The target is profilin from a snail of the group Caenogastropoda; profilins are small actin-binding proteins. The site is formed mainly by two helical stretches, with nearby loops at its edge, and presents both hydrophobic and charged side chains.

Target sequence: MNGQKSLHPHASPRERSGEAETGGSTSGRTSQWSDYIHVLLDRGHASRCAIYSKRGQQWAASGPDFAVGKKQFRAIMQGFQDAAELRCVGLQLADVSFTLTRLANRNCMMIGRCAATGSGCIIYKCRRCVVIATHEDAVQPGACFSGMEKLGDFLVDRGY

Starting binder, a nanobody of 126 residues: QVQLQESGGGLVQAGGSLTLSCAVSGLTEFLVGRGWFRQAPGKEREFVAAIRWYIGSTYYTDSVKGRFTISRDNAKNTVFLQMNSLKPEDTAVYYCAAVPPLPGSGYIAPSEVDYWGQGTQVTVSS

Residues are numbered sequentially along each chain, not by an antibody convention. All structures and outcomes are computed predictions, not measurements. Each candidate is built on, and compared with, the best design so far, called the parent.

## Candidate 1: positions 30 and 54

The variant with phenylalanine 30 to tryptophan and tyrosine 54 to asparagine is predicted to bind worse and is dropped. In the parent, Phe30 of CDR1 rests against target Val39, Lys150, Leu151 and Phe154, while Tyr54 of CDR2 lies on target His38, Val39 and Asp42. The variant has no reliable pose. Tryptophan may be too bulky or asparagine too small, but their effects cannot be separated.

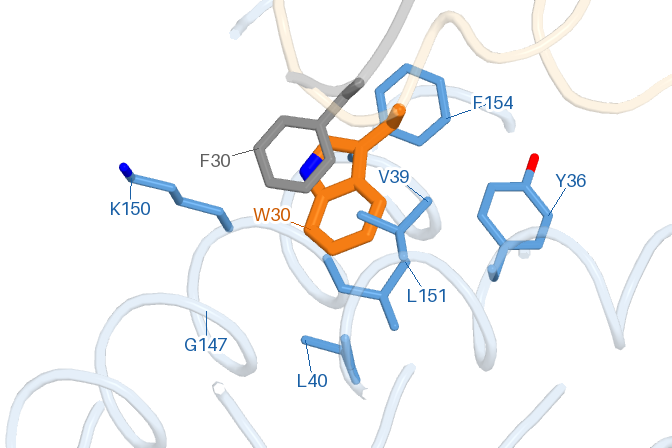
Phenylalanine 30 to tryptophan near target Val39, Lys150, Leu151 and Phe154, with the old side chain gray, the new one orange and target residues blue. These views use one predicted model apiece and draw its polar contacts as dashes; some don't hold up in repeat predictions, and the text doesn't count them.

## Candidate 2: position 52

The binder with arginine 52 to leucine matches the parent in predicted binding and is not retained. Arg52 in CDR2 forms a salt bridge with target Asp35, whereas leucine lies against target Gln32. The binder shifts, and Ile55 loses target His38, but the backbone at Trp53 and Tyr54 now hydrogen-bonds to Asp35. These bonds may compensate for the lost charge pair.

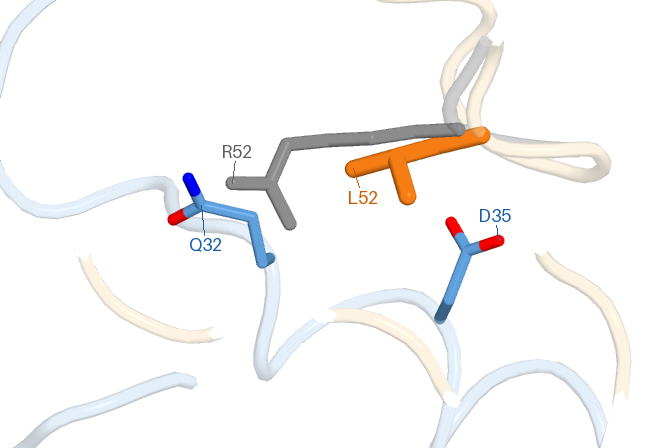
Arginine 52 to leucine near target Gln32 and Asp35, with the old binder laid onto the new pose.

## Candidate 3: position 55

Carrying isoleucine 55 to valine, the binder is predicted to interact more weakly than the parent, which stays. Ile55 in CDR2 sits against target Ser34, Asp35 and His38. Valine is just one carbon smaller, yet the variant cannot be placed with confidence, suggesting that the full reach of isoleucine matters.

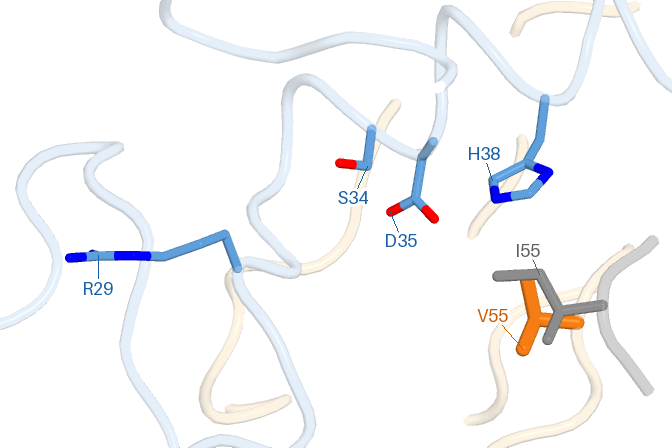
Isoleucine 55 to valine near target Ser34, Asp35 and His38.

## Candidate 4: positions 54 and 104

Swapping tyrosine 54 to aspartate and glycine 104 to proline gives a weaker predicted binder, which is set aside. No dependable pose emerges. Aspartate removes the ring and would bring negative charge near target Asp42. Proline restricts the CDR3 backbone where Gly104 only grazes target Thr30. Either could be responsible.

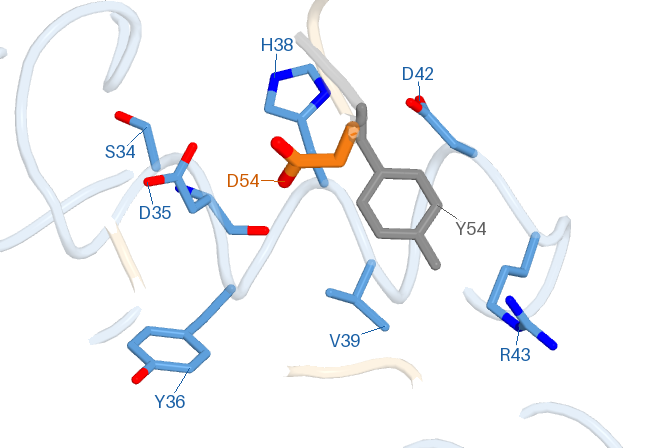
Tyrosine 54 to aspartate near target His38, Val39 and Asp42, with the variant laid onto the earlier pose.

## Candidate 5: position 101

The proline 101 to aspartate variant is predicted to bind far better and becomes the parent. Pro101 in CDR3 lies against target Gln32 and Tyr36; aspartate only brushes these and target Arg158. As the pose adjusts, binder Val32 meets Tyr36, and the backbone of binder Pro100 hydrogen-bonds to that same residue. The gain plausibly comes from this reseating, perhaps helped by a negative charge near Arg158.

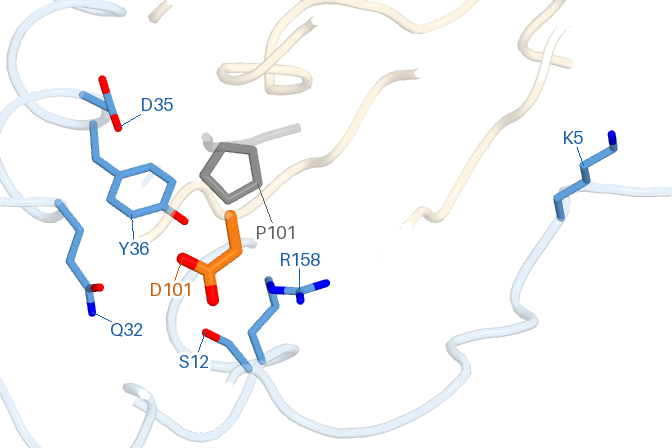
Proline 101 to aspartate near target Gln32, Tyr36 and Arg158.

## Candidate 6: position 30

The binder with phenylalanine 30 to glycine falls far below the parent in predicted binding and is discarded. Its placement is uncertain. Glycine offers no side chain to target Val39, Lys150, Leu151 and Phe154, so the mutation probably removes a hydrophobic anchor between the two helices.

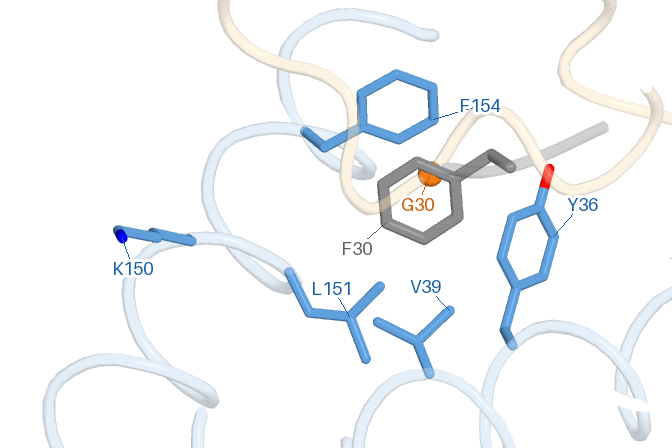
Phenylalanine 30 to glycine near target Val39, Lys150, Leu151 and Phe154.

## Candidate 7: position 102

With leucine 102 to asparagine, the modelled interaction is weaker, and the parent stands. Leu102 in CDR3 lightly touches target Gln32 and Asp35; asparagine keeps only the touch on Gln32, in a shifted pose. Such marginal contacts do little to explain the loss.

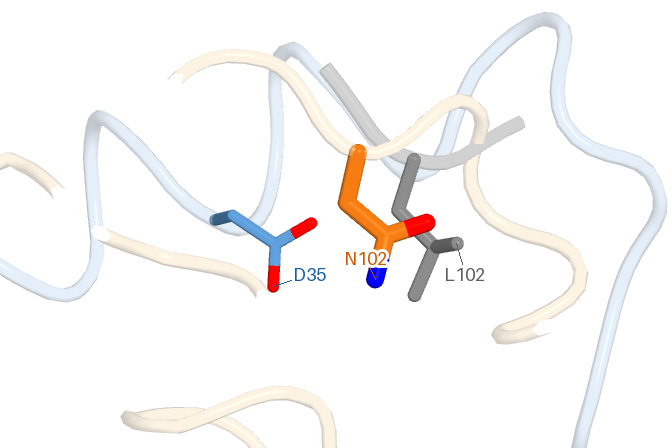
Leucine 102 to asparagine near target Asp35.

## Candidate 8: position 103

Changing proline 103 to tryptophan leaves a far weaker predicted binder, which is dropped. Pro103 skims target Gln32, while tryptophan finds no lasting contact. The binder moves, and a new hydrogen bond from its Arg52 to the backbone of target Ser31 does not make up the difference. Proline may serve mainly to shape CDR3.

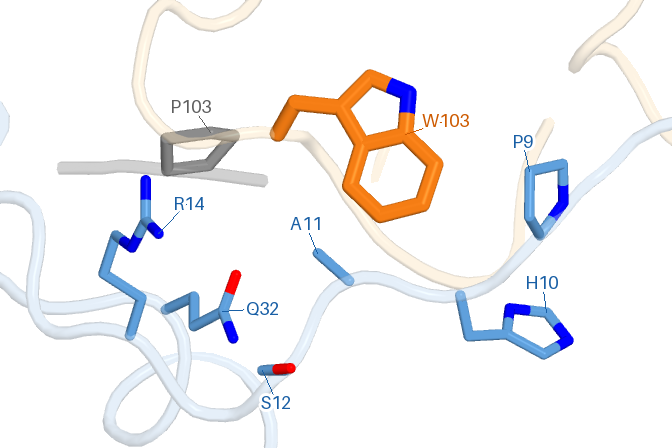
Proline 103 to tryptophan near target Ala11, Ser12, Arg14 and Gln32.

## Candidate 9: position 55

The isoleucine 55 to glycine variant is expected to bind far worse and is not kept. The side chain that covered target Ser34, Asp35 and His38 is gone, and no well-defined pose remains. As with valine, reduced packing is the likely cause, here perhaps compounded by a looser backbone.

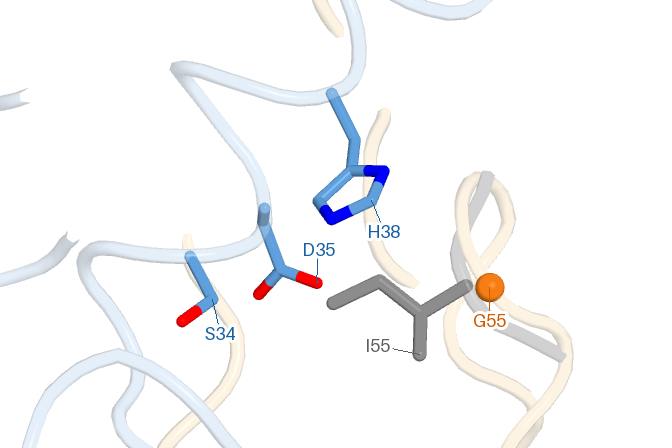
Isoleucine 55 to glycine near target Ser34, Asp35 and His38, with the variant laid onto the earlier pose.

## Candidate 10: positions 30 and 54

The binder with phenylalanine 30 to isoleucine and tyrosine 54 to arginine is predicted to underperform the parent by a wide margin and is discarded. Both aromatic rings flanking target Val39 are removed, and the pose is unresolved. Neither retaining hydrophobicity at 30 nor offering a positive charge to target Asp42 is enough in this pairing, though the loss cannot be assigned to one mutation.

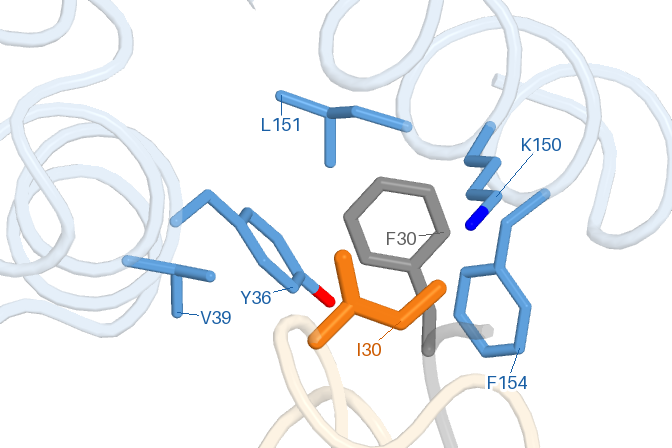
Phenylalanine 30 to isoleucine near target Val39, Lys150, Leu151 and Phe154.

## Candidate 11: positions 108 and 109

Carrying isoleucine 108 to leucine and alanine 109 to tyrosine, the binder forms a stronger predicted interaction and becomes the parent. Neither CDR3 position holds a persistent contact with the target, before or after. The pose shifts, so an effect on loop shape is possible, but the contacts do not explain the gain, and neither mutation can be credited alone.

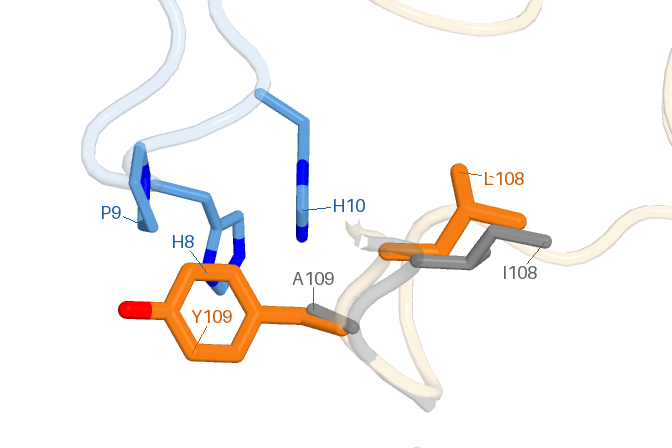
Isoleucine 108 to leucine and alanine 109 to tyrosine, shown with target His8, Pro9 and His10.

## Candidate 12: positions 55 and 107

Swapping isoleucine 55 to serine and tyrosine 107 to arginine yields a far weaker predicted binder, so the parent stays. Serine gives up the packing on target Ser34, Asp35 and His38, and position 107 in CDR3 has no stable contact with either side chain. In the altered pose, binder Glu29 also stops packing against target Val39 and Arg43. The result fits the earlier losses on shortening Ile55, although the arginine may contribute.

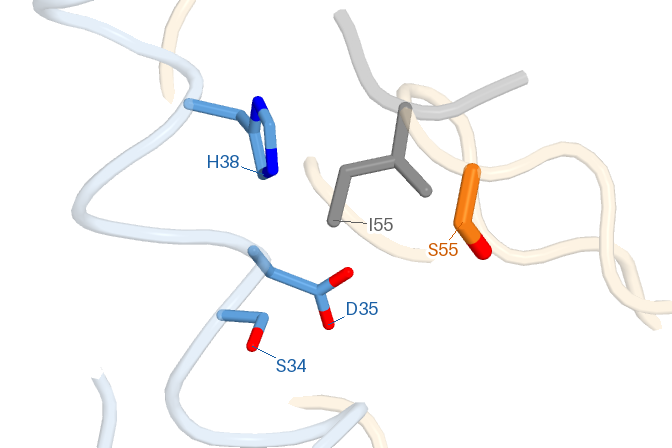
Isoleucine 55 to serine near target Ser34, Asp35 and His38.

## Candidate 13: position 30

The phenylalanine 30 to threonine variant is predicted to bind far worse and is dropped. The pose changes, and threonine reaches only target Phe154, losing Val39, Lys150 and Leu151. A small, partly polar side chain apparently cannot span the surface that the ring covers.

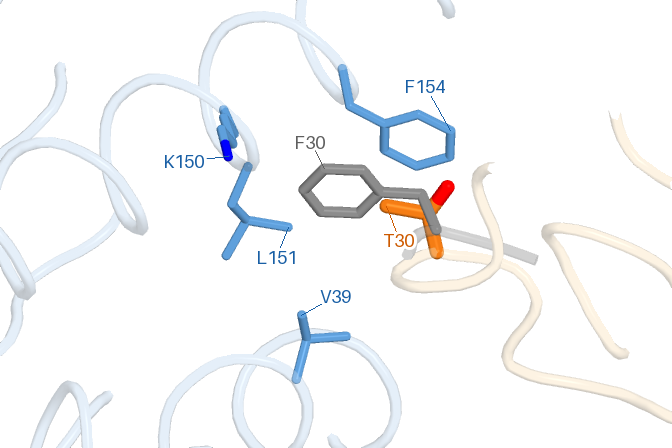
Phenylalanine 30 to threonine near target Val39, Lys150, Leu151 and Phe154.

## Candidate 14: position 107

The binder with tyrosine 107 to threonine about equals the parent in predicted binding, and the tyrosine is retained. The pose moves, but neither side chain engages the target consistently, which suggests that the ring contributes little in this parent.

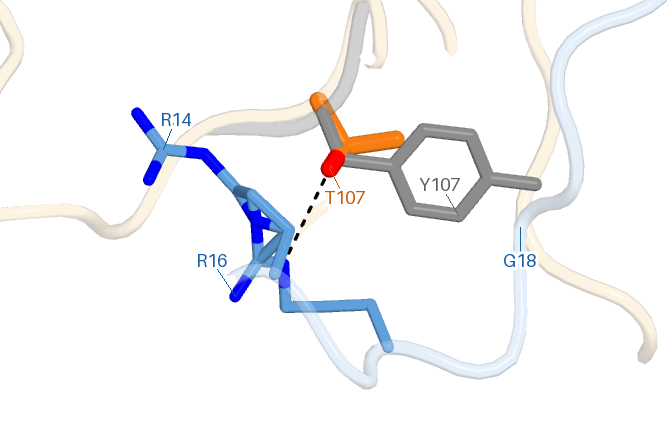
Tyrosine 107 to threonine near target Arg14, Arg16 and Gly18, with the old binder laid onto the new pose.

## Candidate 15: positions 54 and 104

With tyrosine 54 to phenylalanine and glycine 104 to serine, the modelled interaction matches that of the parent, which stays. Phenylalanine keeps the packing on target His38, Val39 and Asp42, suggesting that the ring matters more than the hydroxyl. Position 104 remains peripheral, brushing target Glu15, Ser31 and Gln32 in place of Arg16, Thr30 and Gln32. The pose shifts, and binder Glu29 loses target Val39.

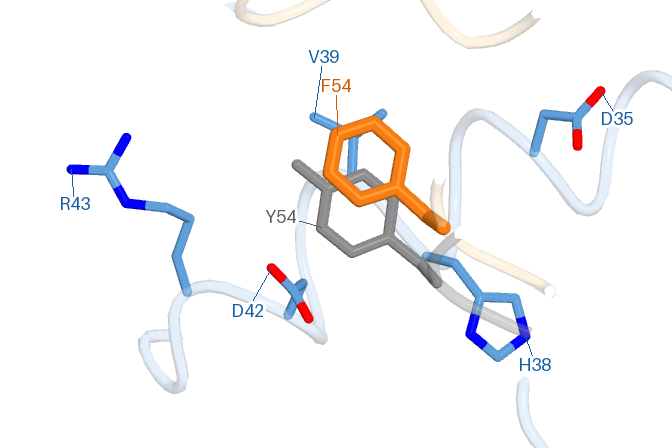
Tyrosine 54 to phenylalanine near target His38, Val39 and Asp42.

## Candidate 16: position 101

Changing aspartate 101 to glutamate gives a stronger predicted binder, which is carried forward. Aspartate makes only glancing contact with target Gln32, Tyr36, Arg158 and Tyr160. In an adjusted pose, glutamate forms a salt bridge with Arg158, hydrogen-bonds to Gln32 and Tyr160, and lies against Tyr160. The extra methylene appears to bring the same charge within reach of these partners.

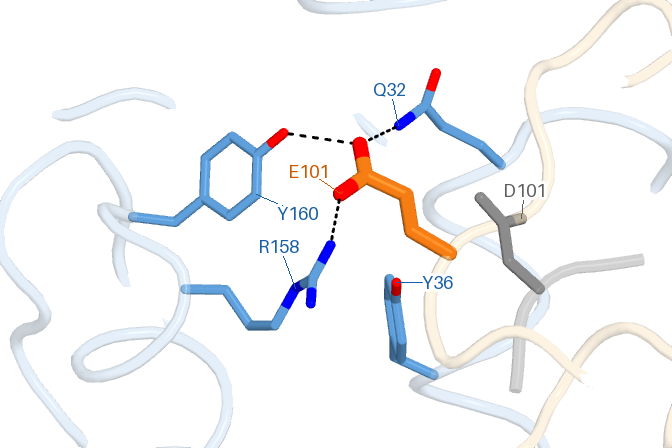
Aspartate 101 to glutamate near target Gln32, Tyr36, Arg158 and Tyr160.

## The resulting design

Candidate 16 is the best design overall, with a confidently modelled interface and far better predicted binding than the start. It carries proline 101 to glutamate, isoleucine 108 to leucine and alanine 109 to tyrosine.

Final sequence: QVQLQESGGGLVQAGGSLTLSCAVSGLTEFLVGRGWFRQAPGKEREFVAAIRWYIGSTYYTDSVKGRFTISRDNAKNTVFLQMNSLKPEDTAVYYCAAVPELPGSGYLYPSEVDYWGQGTQVTVSS

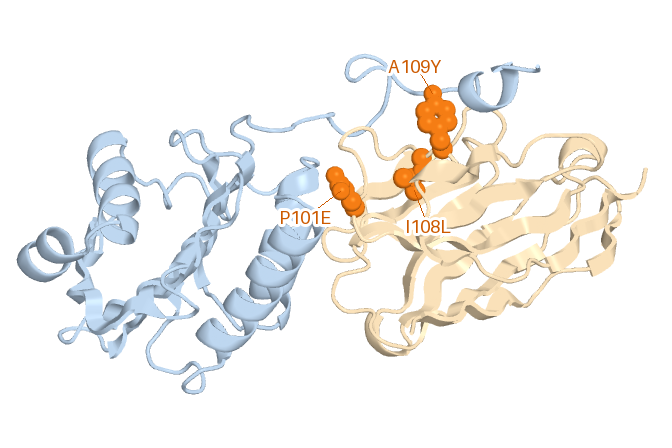
The whole final complex, with the target pale blue, the binder pale orange and the side chains that differ from the start as orange spheres.

## What the target asks of a binder

The predictions favor a packed core of binder Phe30 on target Val39, Lys150, Leu151 and Phe154, Ile55 on target Ser34, Asp35 and His38, and probably a ring at 54, either tyrosine or phenylalanine. At 101 they favor an acid, preferably glutamate, which reaches target Arg158, Gln32 and Tyr160. Binder Val32 and Pro100 engage target Tyr36.

Salt bridges from binder Glu29 to target Arg43 and from binder Asp114 to target Arg158 persist but are untested, while the one from binder Arg52 to target Asp35 appears replaceable. Leu108 and Tyr109 are favored as a pair for reasons that remain unclear. Binder Tyr107 rests on target Arg16 in the final model, though an earlier parent tolerates threonine there.

The predictions argue against shrinking Phe30 or Ile55 and, less directly, against removing the ring at 54. They also disfavor asparagine at 102 and tryptophan at 103, even though the original Leu102 and Pro103 make little contact with the target.